A tyrosine on a loop near the N-terminus marked one end of the binding site on small ribosomal subunit protein bS18 from Dictyoglomus turgidum. The rest of the site combined hydrophobic side chains with lysines and arginines.

Target sequence: MSNEKASTKAPKFAYPSKKKYCIFCSEKIDYIDYKNVERLKRFMTEKGKIIPRRISGNCARHQRQLSTAIKRARYMALLPYVVK

Starting minibinder, 94 residues: SAEEQLIRMIAHVVHSGDLKVLNLLSHKGGGDLVNLIESMLRKYPELSEENRALLREAAAQFRKPDISSAGAMRALKALYRNLIIAAEIEDENQ

Binder helices 1 and 2 lay against target F13, Y15 and Y21, while helix 4 covered target I51 and I55 and paired acidic residues with target K47, K49 and R54. All structures and binding changes came from a structure prediction model's assessment of each interface, and none was measured. Every mutation was made in the binder, and each variant was compared with the working design, the best up to that point.

## Variant 1

L83D replaced a leucine resting on target I55, and E92S removed a salt bridge to target K47. The pair was predicted to destabilize the complex severely. No reliable binding mode emerged, perhaps because a carboxylate is poorly suited to lying against isoleucine.

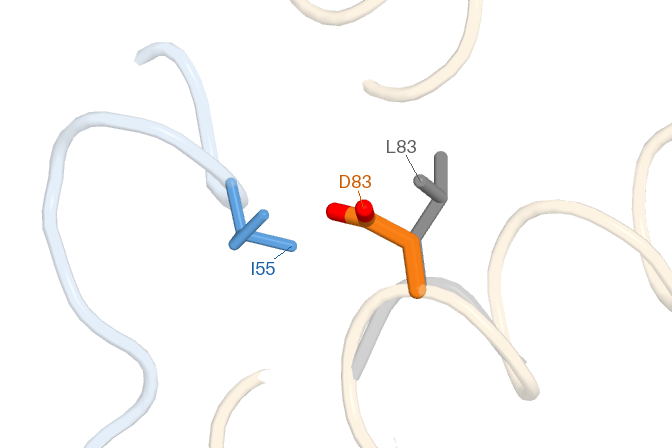
L83D near target I55, overlaid on the earlier pose, with the old side chain gray, the new one orange and target residues blue. In every panel, a dashed line is a polar contact in that particular model; a bond that most other predictions lack is treated as absent in the text.

## Variant 2

V21A changed a residue with no steady target contact, and E88N shortened a glutamate hydrogen-bonded to target T45. Together they were predicted to destabilize the complex. N88 bonded to target K49 instead, and binder D91 lost its salt bridge to that lysine. New contacts elsewhere, including with target P11, apparently did not compensate.

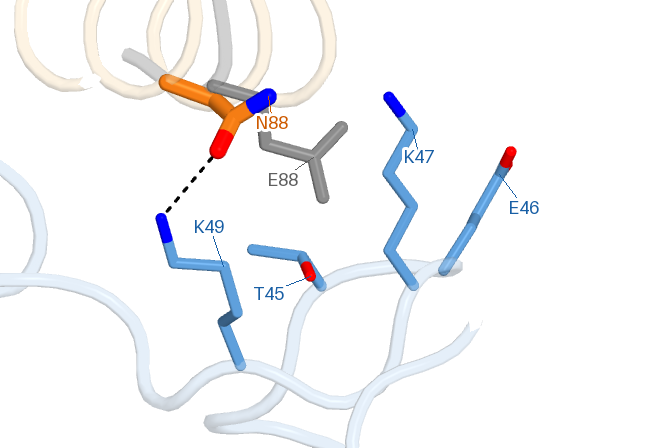
E88N with target T45, E46, K47 and K49.

## Variant 3

L6Y and R8K altered helix 1, where L6 touched target Y15 and R8 touched target Y21 and G57. R42E reversed a charge outside the interface. A large destabilization was predicted. The binder could not be placed with confidence, leaving the cause unresolved.

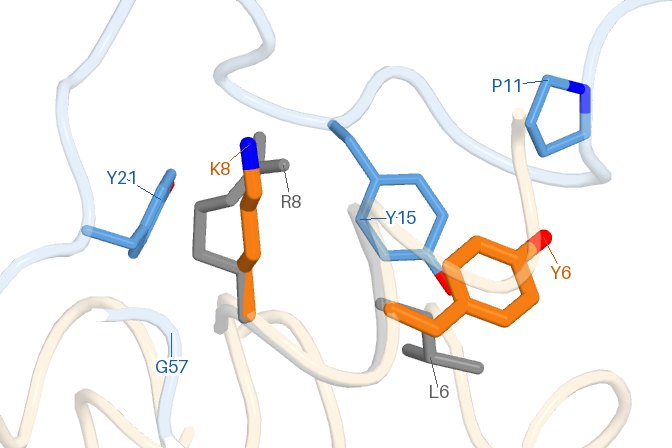
R8K and L6Y with target P11, Y15, Y21 and G57.

## Variant 4

Y80F changed a ring lying on target I55, E90K and E92S replaced the partners of target R54 and K47, and R42Q lay outside the interface. The combination was predicted to destabilize the complex. F80 still met target I55, but S92 lost contact and K90 brought a positive charge close to target R54. Poorer charge complementarity was the likely cause.

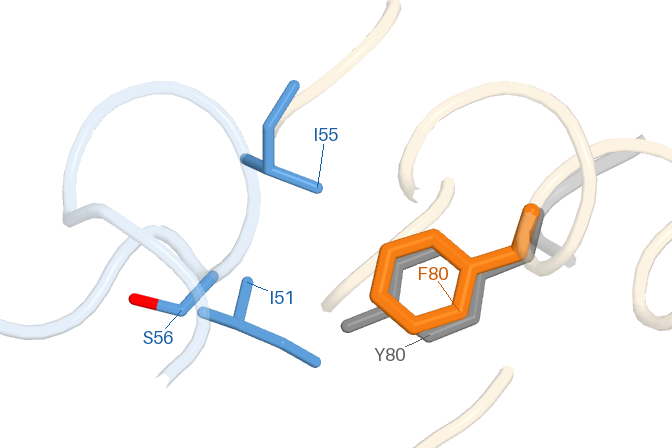
Y80F with target I51, I55 and S56.

## Variant 5

L6W, K28F and E88R replaced residues touching target Y15, F13 and T45, respectively. The model predicted a much less stable complex and gave no dependable pose. R88 may have been repelled by target K47 and K49, although the new aromatic rings could also have interfered.

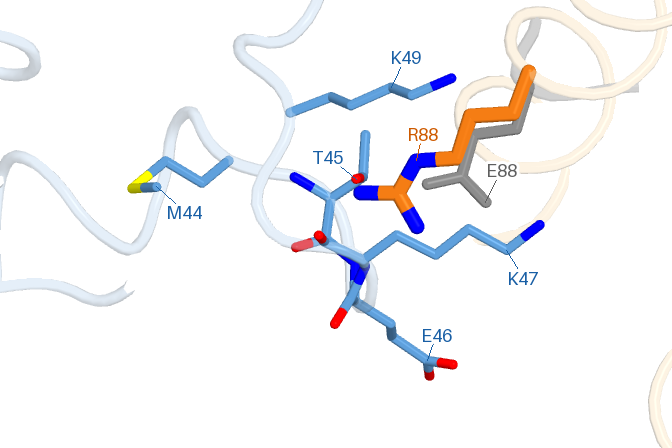
E88R overlaid on the earlier pose, with target M44, T45, E46, K47 and K49.

## Variant 6

K28A trimmed a side chain lying on target F13, and I84K replaced one nestled against target T45 and I51. These mutations were predicted to destabilize the complex strongly. Docking became uncertain, plausibly because lysine put a charge into a hydrophobic contact on an already basic surface.

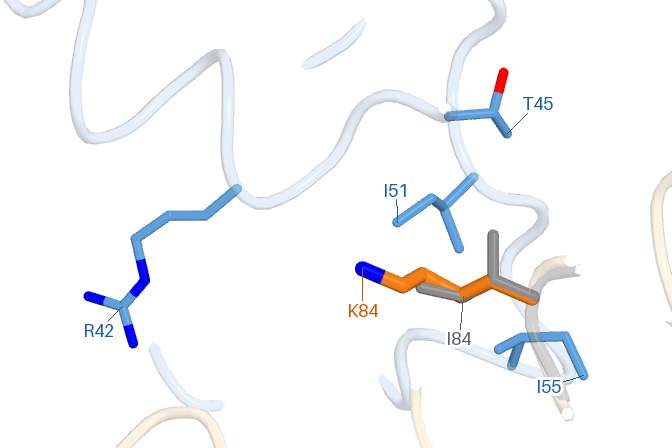
I84K overlaid on the earlier pose, with target R42, T45, I51 and I55.

## Variant 7

L6R, L24M and A87P changed residues touching target Y15, F13 and P16, and I55, respectively, while R42Y altered a noncontacting position. Predicted stability fell sharply, and no credible pose remained. Proline lacks the backbone NH needed for helical hydrogen bonding and may have distorted helix 4, but its effect was not isolated.

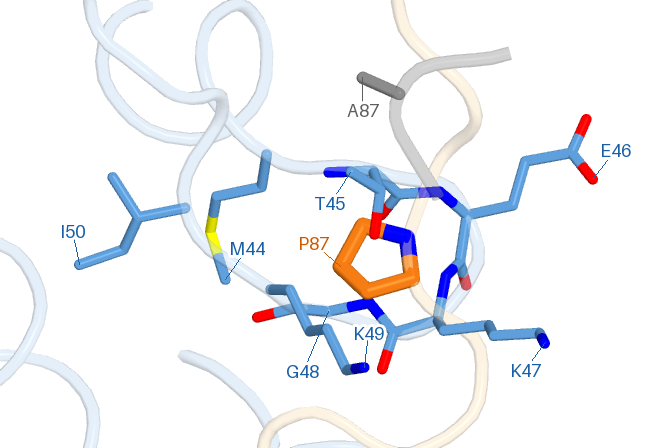
A87P overlaid on the earlier pose, with target residues M44 through I50.

## Variant 8

E90D and E92D shortened the glutamates paired with target R54 and K47, and P65K changed a loop residue away from the target. This set was predicted to stabilize the complex, and all three mutations entered the working design. D92 bridged both target K47 and K49, whereas D90 made no steady contact in this structure. The shorter acid at 92 may have fitted the lysine pair better, though the other mutations could have contributed.

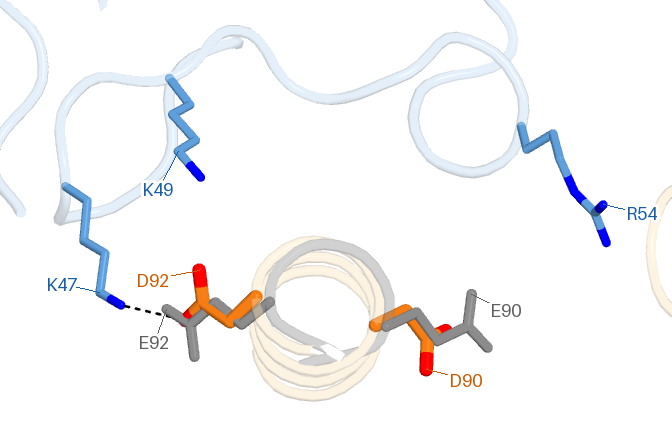
E92D and E90D with target K47, K49 and R54.

## Variant 9

A2V and L6F enlarged residues that grazed and rested on target Y15, respectively. K28Q changed a contact with target F13, and D91N neutralized the partner of target K49. The prediction was a far less stable complex, with no well-defined pose. Crowding and the lost charge were both possible causes.

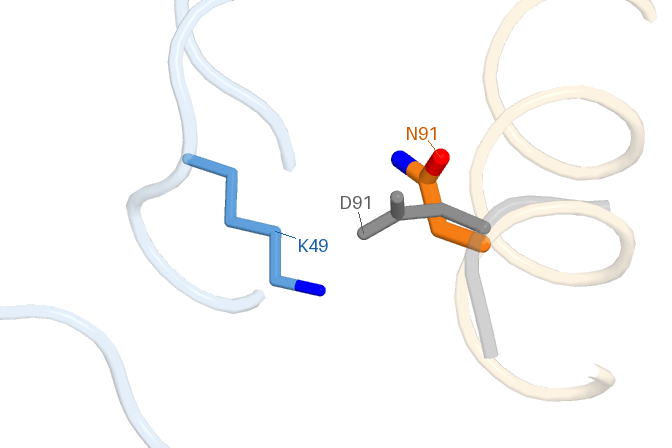
D91N overlaid on the earlier pose, with target K49.

## Variant 10

A11H and I84Y enlarged residues lying on target S56 and on target T45 and I51. H12S and D32L removed side chains hydrogen-bonded to the target's Y21 backbone and Y15. The four were predicted to destabilize the complex greatly. Without a trustworthy structure, added bulk could not be distinguished from lost hydrogen bonds as the reason.

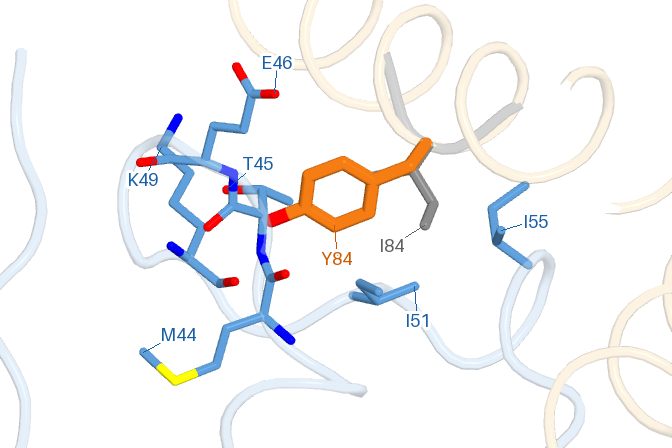
I84Y overlaid on the earlier pose, with target M44, T45, E46, K49, I51 and I55.

## Variant 11

H15Q replaced a histidine touching target I23, R42 and F43. D92E lengthened the partner of target K47 and K49, and Q5K changed a residue then without steady contact. Destabilization was predicted. Q15 retained only target F43, E92 scarcely reached target K47, and K5 brushed target Y15. Binder D91 also lost its salt bridge. The histidine ring and the shorter acid both seemed to fit better than their replacements.

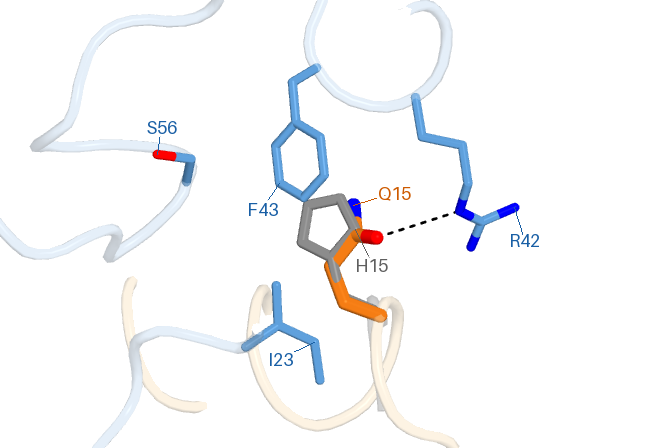
H15Q with target I23, R42, F43 and S56.

## Variant 12

H12F replaced the histidine on target Y21, E88W replaced the glutamate against target T45 and K47, and E4Q changed a noncontacting residue. The variant was predicted to destabilize the complex markedly, and its pose was unreliable. Tryptophan could not reproduce the carboxylate's interactions in this polar patch, which may explain the loss.

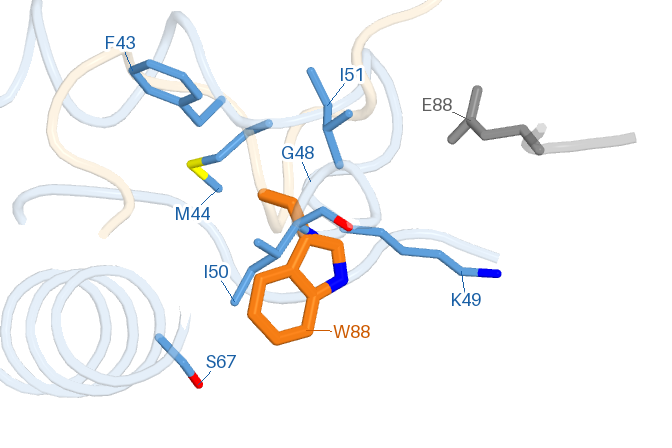
E88W overlaid on the earlier pose, with target F43, M44, G48, K49, I50, I51 and S67.

## Variant 13

M9H changed a methionine among target F13, Y15 and Y21. A11N, K28R and Y80N altered contacts with target S56, F13 and I55, respectively. A major loss of stability was predicted, and the model settled on no convincing arrangement. Polar replacements at 9 and 80 may have weakened hydrophobic packing.

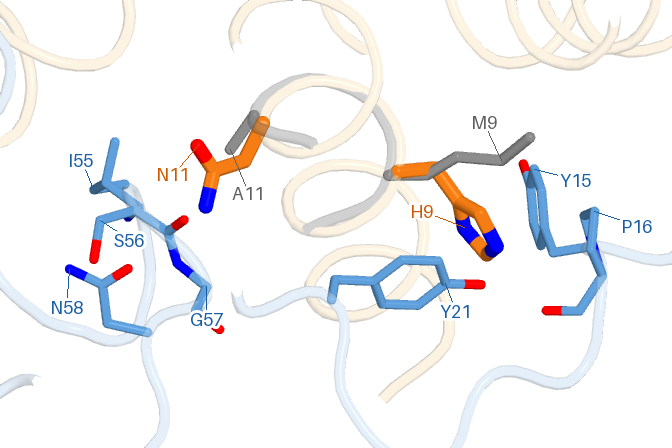
A11N and M9H overlaid on the earlier pose, with target Y15, P16, Y21 and I55 through N58.

## Variant 14

R8A truncated an arginine lying on target Y21 and G57, and L24E replaced a leucine on target F13. The two were predicted to stabilize the complex and were carried forward. A8 sat against target K18 and Y21, and E24 kept the contact with target F13. Both mutations made the binder more negative, which probably suited the basic target.

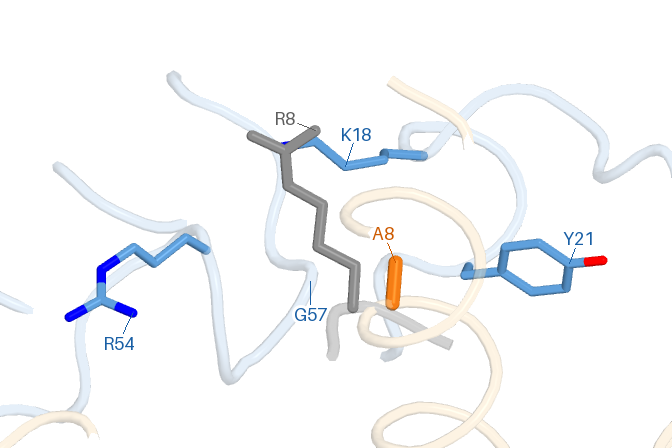
R8A with target K18, Y21, R54 and G57.

## Variant 15

A11H enlarged the alanine on target S56, and D90Q neutralized an aspartate that now formed a salt bridge with target R54. This pair was predicted to destabilize the complex substantially. H11 reached target F43 and I55 as well as S56, and Q90 hydrogen-bonded to target R54. However, binder A8 lost target K18 and binder M9 lost target Y21, suggesting that the larger side chain displaced helix 1. The missing charge may have added to the cost.

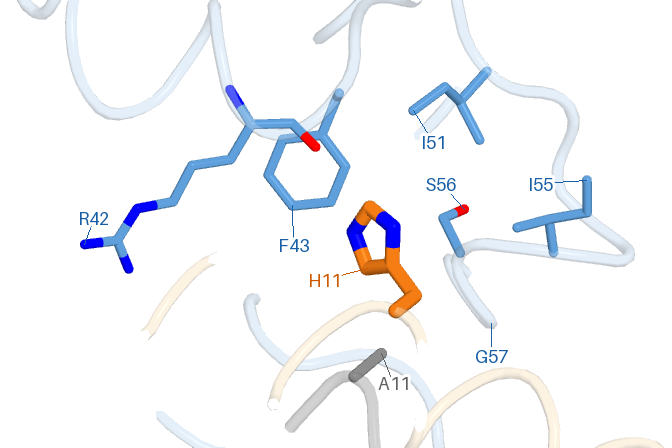
A11H with target R42, F43, I51, I55, S56 and G57.

## Variant 16

H12F replaced the histidine bonded to the backbone of target Y21, and K28E reversed a charge beside target F13. G29A added a methyl group where glycine grazed target F13 and Y15, and L19E lay outside the interface. The model predicted a more stable complex, and all four joined the working design.

F12 spread across target Y21, I23 and S26, A29 met target F13 and Y15, and E28 stayed on target F13. Binder A2 and Q5 gained contacts with target Y15 and K18. Fuller packing and added negative charge probably helped. The result also suggested that H12F was not the main liability in variant 12.

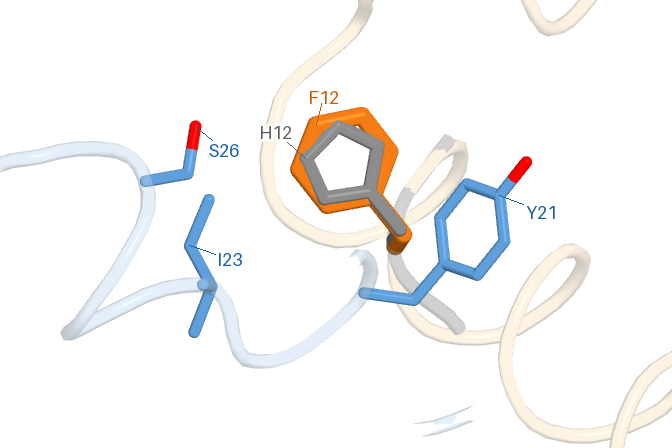
H12F with target Y21, I23 and S26.

## Variant 17

A11N and H15W enlarged residues touching target S56 and target I23, R42 and F43. E24Q and Y80L changed contacts with target F13 and I55. Stability was predicted to drop steeply, and the binder's placement was uncertain. Extra bulk at 11 and 15 may have kept helix 1 from seating.

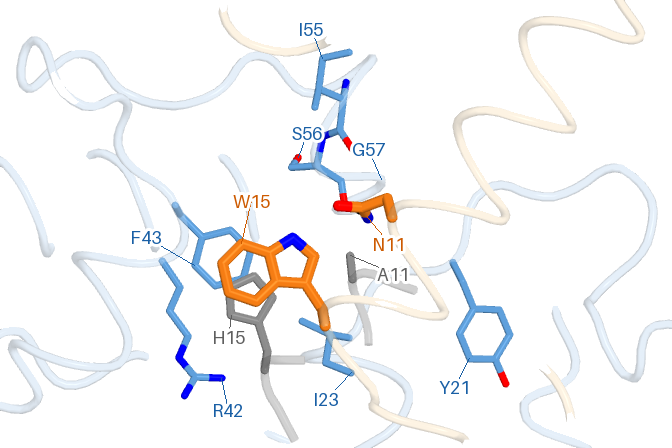
H15W and A11N with target Y21, I23, R42, F43, I55, S56 and G57.

## Variant 18

A11M lengthened the residue on target S56, F12L removed the ring on target Y21, I23 and S26, and E28S shortened the acid on target F13. These were predicted to destabilize the complex severely, with no secure pose. Every replacement of A11 had accompanied a large predicted loss, consistent with limited room there, though none was tested alone.

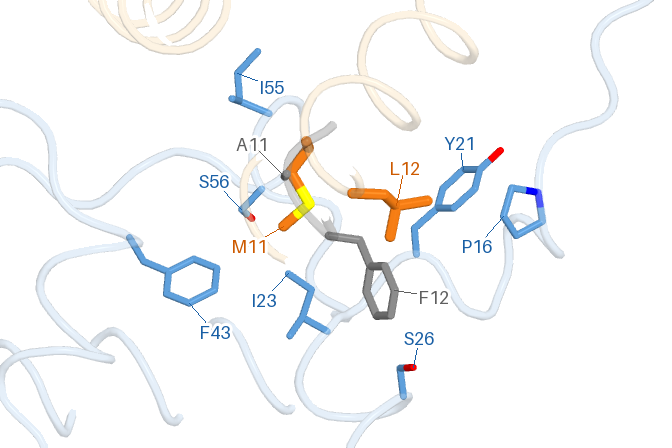
A11M and F12L with target P16, Y21, I23, S26, F43, I55 and S56.

## Variant 19

M9F replaced the methionine among target F13, Y15 and Y21, and F12Y added a hydroxyl to the ring on target Y21, I23 and S26. The pair was predicted to destabilize the complex. F9 additionally reached target P16, but Y12 lost target S26, and binder A2, Q5 and H15 lost packing against target Y15, K18 and R42. The larger side chains may have shifted helix 1.

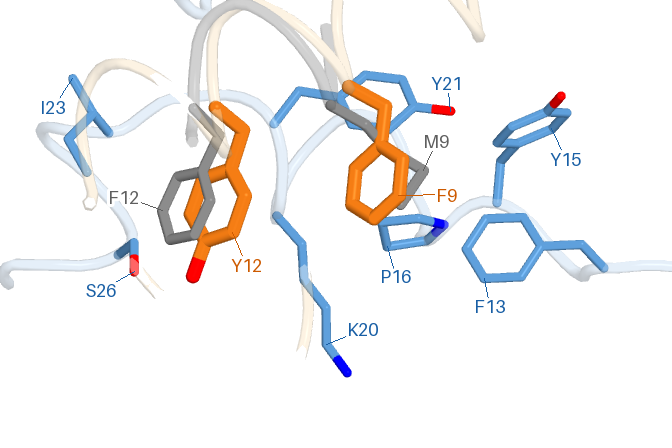
M9F and F12Y with target F13, Y15, P16, K20, Y21, I23 and S26.

## Final design and site preferences

Variant 16 was the best design overall, carrying R8A, H12F, L19E, L24E, K28E, G29A, P65K, E90D and E92D. Its interface was modelled with confidence, and it was predicted to form a far more stable complex than the starting design.

Final sequence: SAEEQLIAMIAFVVHSGDEKVLNELSHEAGGDLVNLIESMLRKYPELSEENRALLREAAAQFRKKDISSAGAMRALKALYRNLIIAAEIDDDNQ

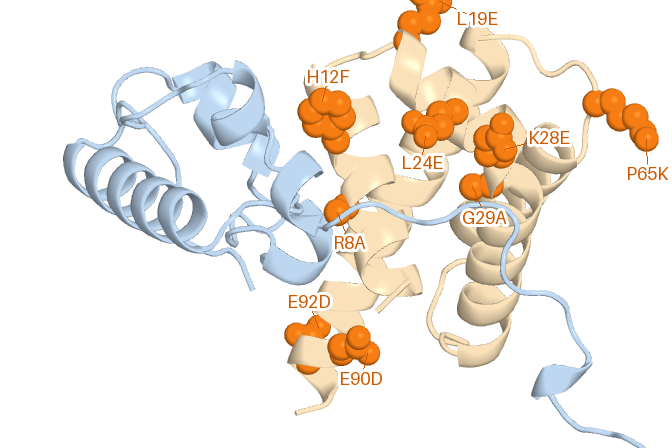
The final complex, with the target pale blue, the binder pale orange and side chains that differ from the start as orange spheres.

Because mutations were always combined, preferences at single positions remained inferences. Around target F13, Y15 and Y21, the predictions favored binder L6, flexible M9, aromatic F12 and small alanines at 8 and 29, with D32 hydrogen-bonded to target Y15. They also favored a small residue at binder position 11 against target S56, and binder H15 against target I23, R42 and F43.

On helix 4, the favored designs kept hydrophobic Y80, L83, I84 and A87 over target I51 and I55. Acids lined the polar edge, with binder E88 at target T45 and aspartates at 90, 91 and 92 facing target R54, K49 and K47. Binder R81 paired with target E46.

Overall, the predictions favored a snug hydrophobic center with an acidic rim, including binder E24 and E28. They disfavored variants with extra bulk at binder positions 6 or 11, charges at 83 or 84, proline in helix 4, or neutral or positive replacements for the acids facing the target's lysines and arginine.